Reshaping a minibinder against bacterial acylphosphatase

The surface of bacterial acylphosphatase covered by this binder includes a glycine-rich loop with exposed backbone, an adjoining helix bearing arginine and glutamine, and a C-terminal stretch with an aromatic side chain. Structures and effects on binding alike are a prediction model's estimates, presumably reasonable but not measured.

Target sequence: MNQTNIIGVKVLILGKVQGVGYRQWTVRKARELGLKGWVRNLSNGHVEATFEGEKNIIEQMIKSCHTGPSNARVTEVIVKTKTPDFLEGFEIKFDG

Starting binder, 87 residues: MSDEEKIRRLRRIIRRIYRRFGPYFSKEQREMLIDAINNPGKTVDELLDIAAQHLEFLIRYFRKRGDKRKMRAAKELLEEVKEIMRN

Predicted structure:
Amino acid sequence: MNQTNIIGVKVLILGKVQGVGYRQWTVRKARELGLKGWVRNLSNGHVEATFEGEKNIIEQMIKSCHTGPSNARVTEVIVKTKTPDFLEGFEIKFDG
Amino acid sequence: MSDEEKIRRLRRIIRRIYRRFGPYFSKEQREMLIDAINNPGKTVDELLDIAAQHLEFLIRYFRKRGDKRKMRAAKELLEEVKEIMRN
């Protein structure tokens, strides 16, 4: 498949980021930007996400992750490149 | 469904979580549920996130202990929360 400029990232969000609507905010923002991937809570208190899409749009999303929803207090956003899985949508991954 | 109706339904679910599963939560987890029930400043997104987070914890907790009945009860409540998300 020759989908020019589609890249993937894995993002770890640290801070007061669980129980503040972060996952719901992420879904809306990612869908608004046309990004694919998922977001989930980790048991250690972090939020983890993947984003697939154009590099410039992913950079916008990462910048937005430093802020999050109004009641989040993000202290760090850690980004790693990953090979895209070419996911079809953007959803919350629930543990259960 | 209006945000007001979603808030009402989510608070009912959160009260049910608290009453049925309260002993399995830490003090901090219980306080978070109480604040969600009583704090008029909570948004729909926050209530969804709080409810889902607590139910995800219970599912993991009961899975690890082999308590299929309680695990299924928590899963059923999580499906109610997901239904509110979709509306």

The binder's third helix supplies most of the starting interface. Its Asp49 hydrogen-bonds to the backbone of target Gly19 through Tyr22 and, like its Glu56, forms a salt bridge with target Arg23. The fourth helix rests against target Ile92 and Phe94. Each variant changes the best binder so far, called the reference, and is compared with it.

The first variant, p.Lys27Glu, p.Ile50Val and p.Arg72Glu, ranks worse. The smaller Val50 still lies against target Gly19, while binder positions 27 and 72 have no steady contact before or after. Binder Glu46 loses its packing against target Asn71, perhaps through a small shift of the third helix.

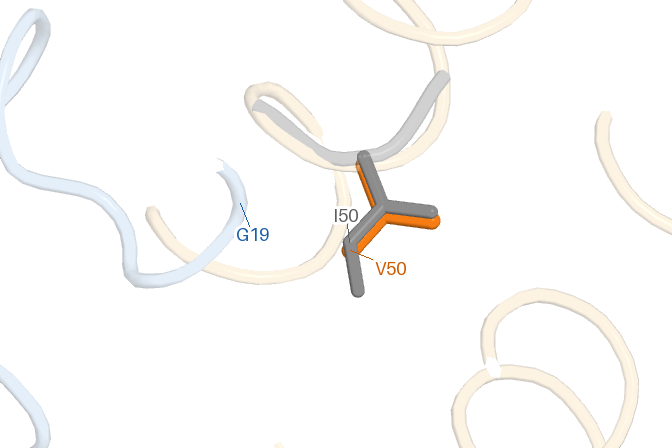
The change p.Ile50Val beside target Gly19, with the old side chain gray, the new one orange and the target blue. Only one of the repeated predictions is pictured each time, with dashes for its possible hydrogen bonds; the discussion ignores those that don't recur across predictions.

With p.Asp49Phe, p.Glu56Lys and p.Arg63Asn, predicted binding is far weaker. The binder cannot be placed reliably, so any explanation rests on the old contacts. Phenylalanine cannot reproduce the aspartate's hydrogen bonds to the target loop, and lysine brings a positive charge toward target Arg23, which loses both acidic partners.

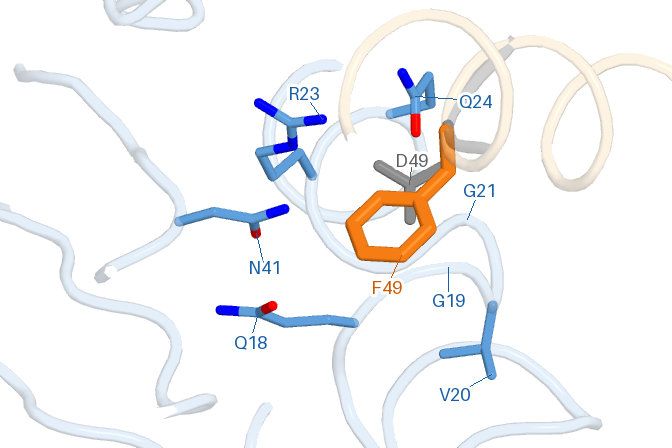
The change p.Asp49Phe, laid onto the earlier pose near target Gly19, Gly21 and Arg23.

Combining p.Arg11Lys, p.Ala52Glu and p.Met85Glu ranks better, and this variant becomes the reference. In the third helix, binder Ala52 only grazed the target, whereas Glu52 reaches a hydrogen bond with target Gln24. In the fourth, Glu85 gives up methionine's packing against target Ile92 and Phe94. Binder position 11 makes no steady contact.

Elsewhere, binder Ile59 gains packing against target Phe94 as binder Lys82 loses it, and binder Glu56 and Arg60 lose polar links to target Asp95. The new hydrogen bond plausibly helps outweigh these losses, although its effect is not isolated.

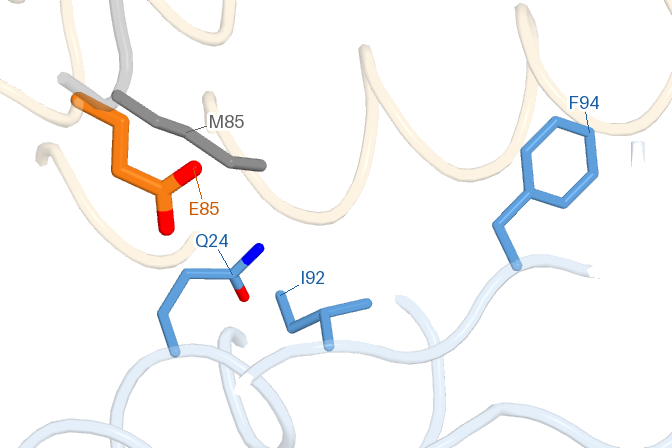
The change p.Met85Glu with target Gln24, Ile92 and Phe94.

The set p.Asp45Glu, p.Glu46Tyr and p.Asp49Tyr is predicted to be severely damaging and yields no dependable pose. In the reference, binder Asp45 pairs with target Arg28, and binder Glu46 hydrogen-bonds to target Asn71. Glutamate preserves the charge at 45, but two bulky tyrosines probably fit poorly where carboxylates met the target's loops.

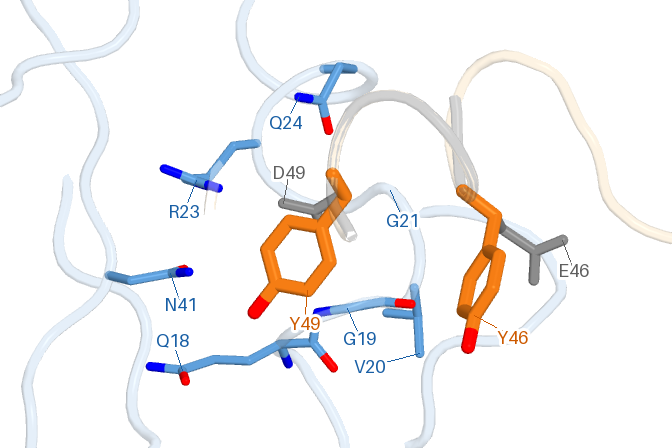
The changes p.Asp49Tyr and p.Glu46Tyr, laid onto the earlier pose near target Gly19, Val20 and Arg23.

A variant carrying p.Glu46Asp, p.Glu56Thr and p.Arg63Ser ranks far worse, and its placement is uncertain. Aspartate keeps the charge but may be too short to reach target Asn71, while threonine cannot form the salt bridge with target Arg23. Binder Arg63 had only glancing contacts to lose.

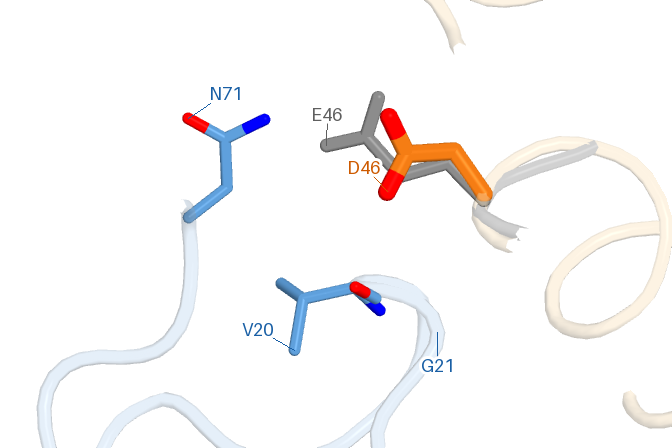
The change p.Glu46Asp, laid onto the earlier pose near target Val20, Gly21 and Asn71.

Predicted binding is much weaker for p.Glu46Leu with p.Glu56Tyr, and no reliable arrangement emerges. Both new side chains could offer packing, but leucine cannot hydrogen-bond to target Asn71 and tyrosine has no charge to pair with target Arg23. Hydrophobic surface seems a poor substitute for this pair of acids.

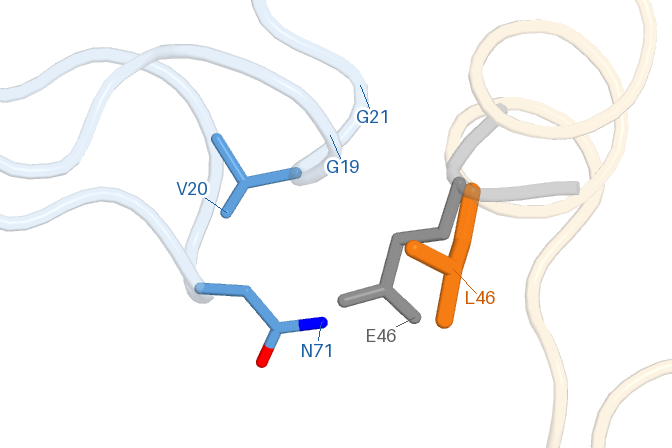
The change p.Glu46Leu with target Val20 and Asn71.

The pair p.Met71Leu and p.Leu78Phe is predicted to be advantageous and is carried forward. Both lie in the fourth helix, where position 71 has no steady target contact. Phe78 meets target Phe94 just as leucine did, so the gain may reflect a better fit between two aromatic rings, though binder Leu71 could also contribute.

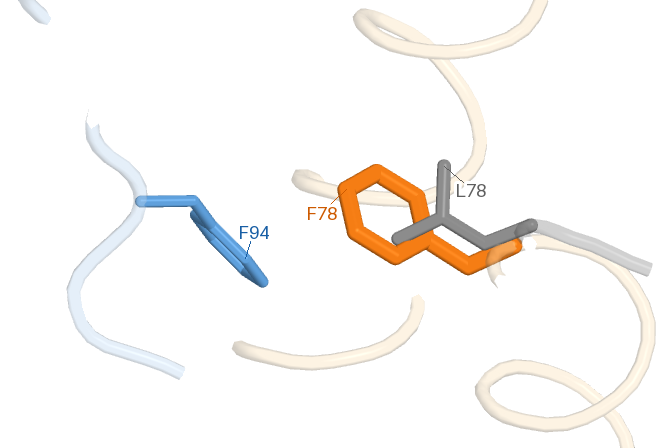
The change p.Leu78Phe beside target Phe94.

Together, p.Val44Ile, p.Arg72Glu and p.Lys75Arg are predicted to be tolerated, ranking about the same, and the reference stays. Binder positions 44 and 72 remain without steady contacts. Binder Arg75 newly brushes target Gly96, apparently too lightly to matter here.

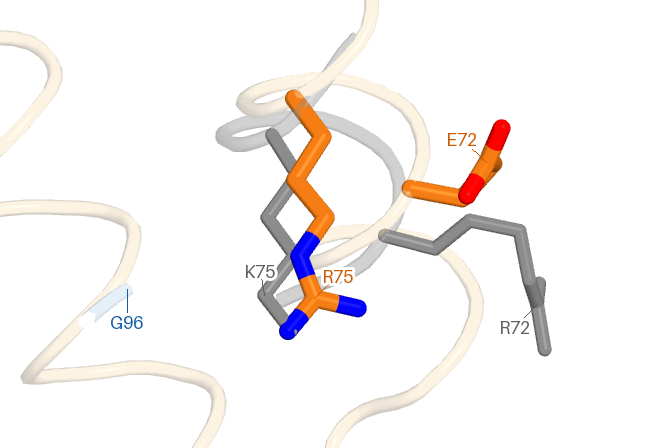
The changes p.Lys75Arg and p.Arg72Glu with target Gly96.

With p.Arg12Glu, p.Glu52Ala, p.Phe78Leu and p.Glu85Met, the design ranks far worse. The last three restore starting residues, all of which lie against target Phe94, but the hydrogen bond to target Gln24 disappears. Binder Ile59 and Arg60 also leave that ring, while contacts with target Asp95 return. This suggests that the restored packing cannot replace what binder Glu52 and Phe78 provide, although the charge reversal at 12, outside the interface, may matter too.

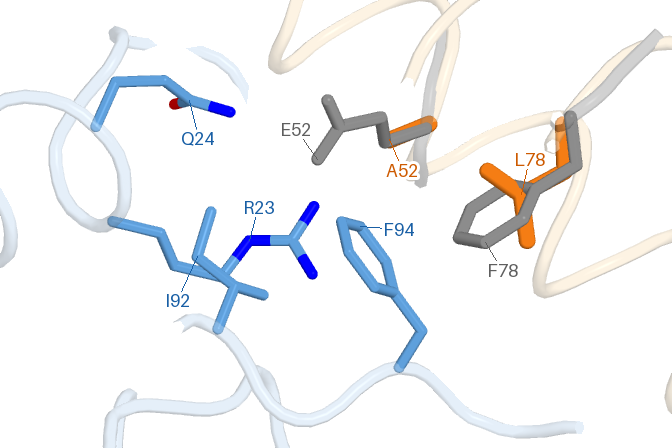
The changes p.Glu52Ala and p.Phe78Leu with target Gln24 and Phe94.

The combination p.Ile50Lys, p.Gln53Glu, p.Lys82Tyr and p.Glu85Asp makes predicted binding far weaker, leaving the pose unresolved. Binder Ile50 had covered target Gly19, and binder Gln53 had hydrogen-bonded to target Gln18. New charges along this loop may be costly to strip of water. Binder positions 82 and 85 had only marginal contacts.

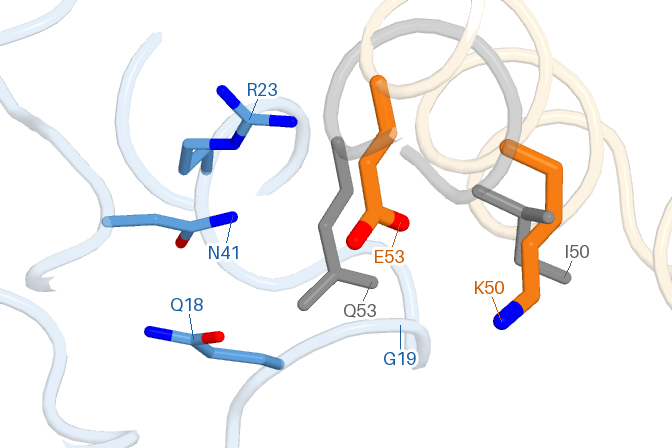
The changes p.Gln53Glu and p.Ile50Lys with target Gln18 and Gly19.

Introducing p.Glu52Lys, p.Glu56Pro, p.Ile59Phe and p.Lys82Gln is predicted to be highly damaging. No trustworthy complex results, and several causes are plausible. Proline removes a salt bridge to target Arg23 and can distort the third helix, lysine reverses the charge beside target Gln24, and phenylalanine may crowd target Phe94.

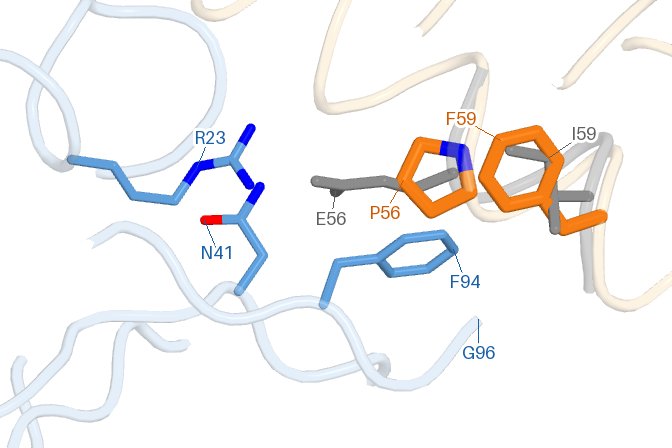
The changes p.Ile59Phe and p.Glu56Pro, laid onto the earlier pose near target Arg23 and Phe94.

The variant with p.Lys27Glu, p.Met32Arg, p.Glu52Gly and p.Asp67Glu ranks much worse. Of these binder positions, only 52 steadily touches the target. Glycine loses the hydrogen bond to target Gln24, merely skims target Arg23 and tends to destabilize helices, making it the likeliest cause.

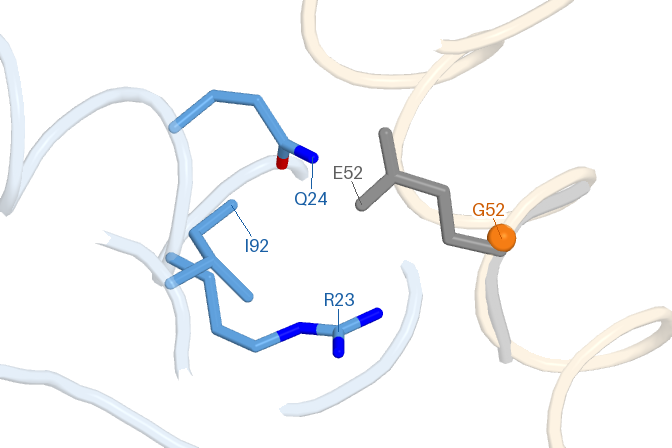
The change p.Glu52Gly with target Arg23, Gln24 and Ile92.

For p.Leu48Thr, p.Ile50Val, p.Arg63Lys and p.Glu85Asp, predicted binding is weaker. Binder Lys63 adds a hydrogen bond to the backbone of target Gly96, while position 85 loses its faint contacts. Binder Thr48 and Val50 still meet target Gln24 and Gly19, respectively, but these smaller side chains may fill the space less well. An added hydrogen bond does not guarantee a net gain.

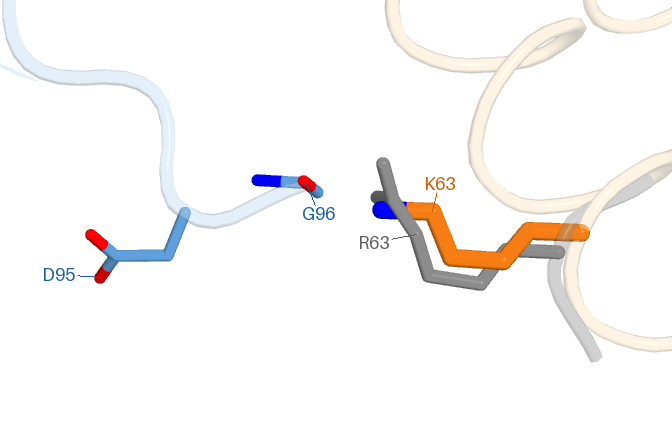
The change p.Arg63Lys with target Asp95 and Gly96.

With p.Gly22Ser, p.Gly41Glu, p.Asp67Glu and p.Lys75Arg, predicted binding is stronger, and all four enter the reference. Binder Arg75 hydrogen-bonds to the backbone of target Gly96, where lysine had no steady contact, and binder Arg63 gains a bond to the backbone of target Asp95. The other three positions lie outside the interface. Since p.Lys75Arg also appeared in a neutral variant, its value may depend on context, with the replacement of two glycines perhaps steadying the fold.

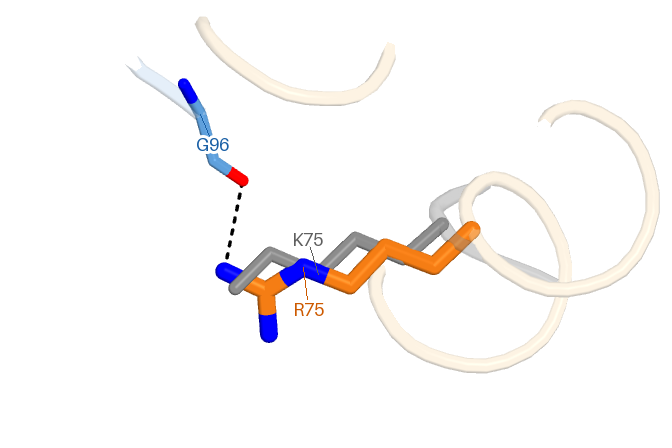
The change p.Lys75Arg beside target Gly96.

Pairing p.Asp49Trp with p.Arg60Leu ranks far worse, and the binder finds no convincing position. Tryptophan is probably too large for the aspartate's site against the target loop, and it lacks the carboxylate. Leucine also replaces an arginine that rested on target Phe94.

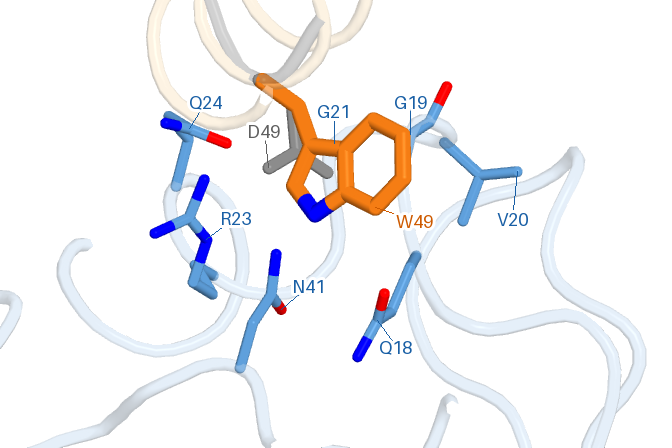
The change p.Asp49Trp, laid onto the earlier pose near target Gly19, Gly21 and Arg23.

The changes p.Glu46Arg and p.Glu85Lys are predicted to be very damaging, leaving the binding geometry in doubt. Binder Glu46 had lain against target Val20 and hydrogen-bonded to target Asn71, whereas binder Glu85 hardly made contact. The reversal at 46 is therefore the stronger suspect, though both add positive charge opposite an arginine-bearing surface.

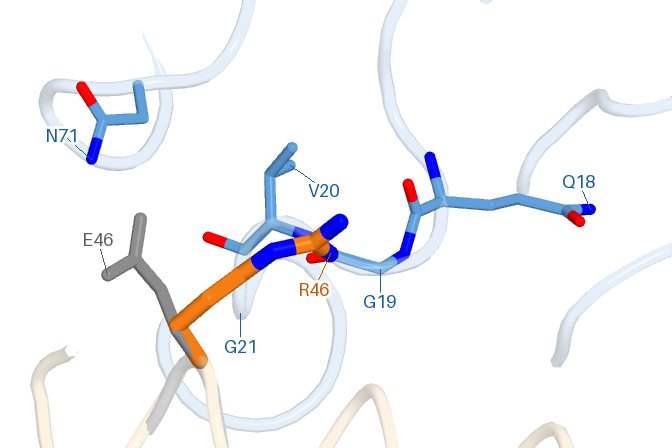
The change p.Glu46Arg, laid onto the earlier pose near target Val20 and Asn71.

Predicted binding is far weaker with p.Glu52Gly and p.Phe78Leu. The hydrogen bond to target Gln24 disappears again, while leucine keeps contact with target Phe94 without an aromatic ring. This supports the value of binder Glu52 and Phe78 as a pair, without separating their contributions.

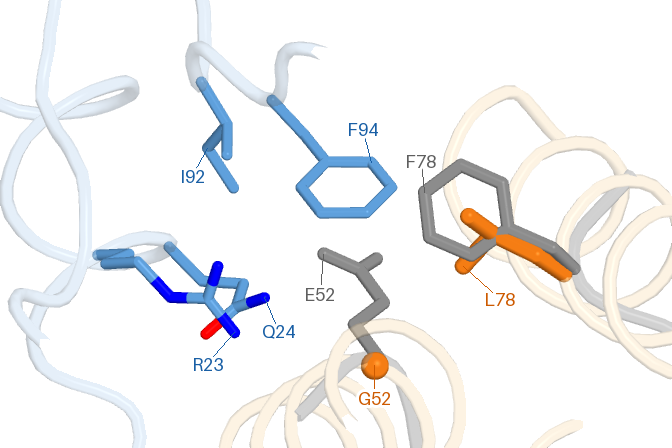
The changes p.Glu52Gly and p.Phe78Leu with target Gln24 and Phe94.

A variant combining p.Asp49Leu and p.Glu52Asn ranks far worse and cannot be positioned with confidence. Leucine is closer to aspartate in size than the aromatic replacements are, which suggests that charge and hydrogen bonding matter at 49 as well as bulk. Asparagine may also fall short of target Gln24.

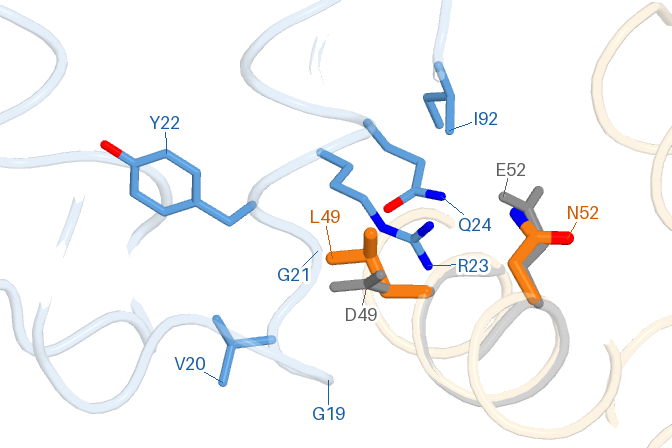
The changes p.Asp49Leu and p.Glu52Asn, laid onto the earlier pose near target Gly19 through Gln24.

The set p.Gln53Arg, p.Arg60Glu and p.Lys82Val is predicted to be strongly damaging. Binder Arg53 keeps the hydrogen bond to target Gln18 and adds packing, and binder Glu52 gains contacts with target Arg23 and Phe94. However, binder positions 60 and 82 lose touch with the target, binder Ile59 leaves target Phe94, binder Asp49 no longer lies against target Gln24, and binder Arg63 loses its bond to target Asp95. These scattered losses apparently outweigh the gains.

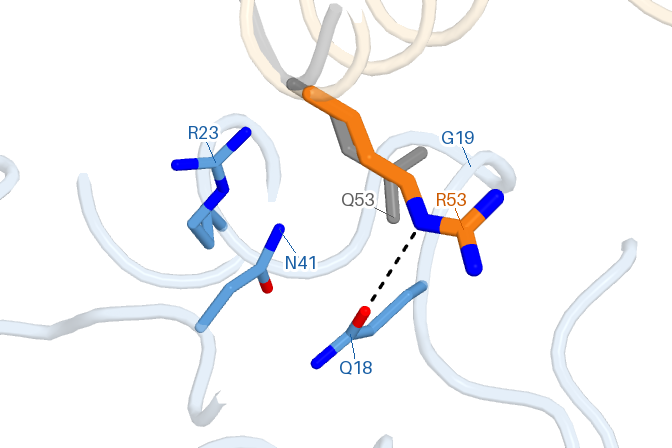
The change p.Gln53Arg with target Gln18, Gly19, Arg23 and Asn41.

The best design overall is thus the reference carrying p.Arg11Lys, p.Gly22Ser, p.Gly41Glu, p.Ala52Glu, p.Asp67Glu, p.Met71Leu, p.Lys75Arg, p.Leu78Phe and p.Met85Glu. It ranks far better than the start, and its interface is predicted with confidence.

Final binder: MSDEEKIRRLKRIIRRIYRRFSPYFSKEQREMLIDAINNPEKTVDELLDIAEQHLEFLIRYFRKRGEKRKLRAARELFEEVKEIERN

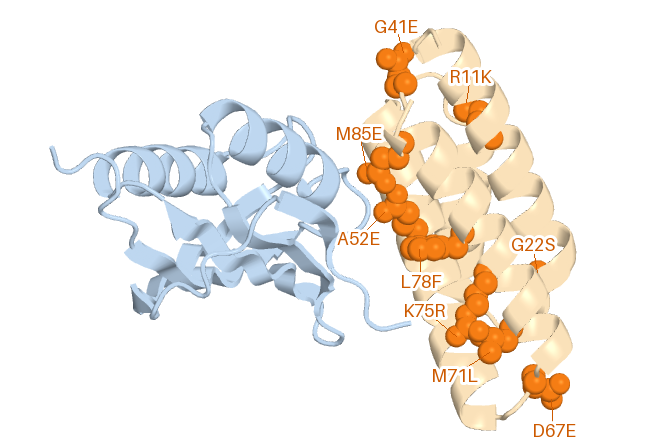
The final complex, with the target pale blue, the binder pale orange and side chains that differ from the start as orange spheres.

Against this target, the predictions favor an acidic face on the binder's third helix. Binder Asp49 meets the target's loop backbone and Arg23, supported by binder Asp45, Glu46, Glu52 and Glu56, which engage target Arg28, Asn71, Gln24 and Arg23, respectively. Alongside them, the preferred binder keeps hydrophobic Leu48 and Ile50 and a neutral, polar Gln53. It surrounds target Phe94 with its own Ile59, Arg60 and aromatic Phe78, while its long, basic Arg63 and Arg75 reach the target's terminal backbone.

Because the changes came in groups, these individual preferences remain inferences. The predictions disfavor aromatic or hydrophobic residues at binder position 49, loss of glutamate at 46, 52 or 56, smaller side chains at 48 and 50, and glycine or proline within the third helix.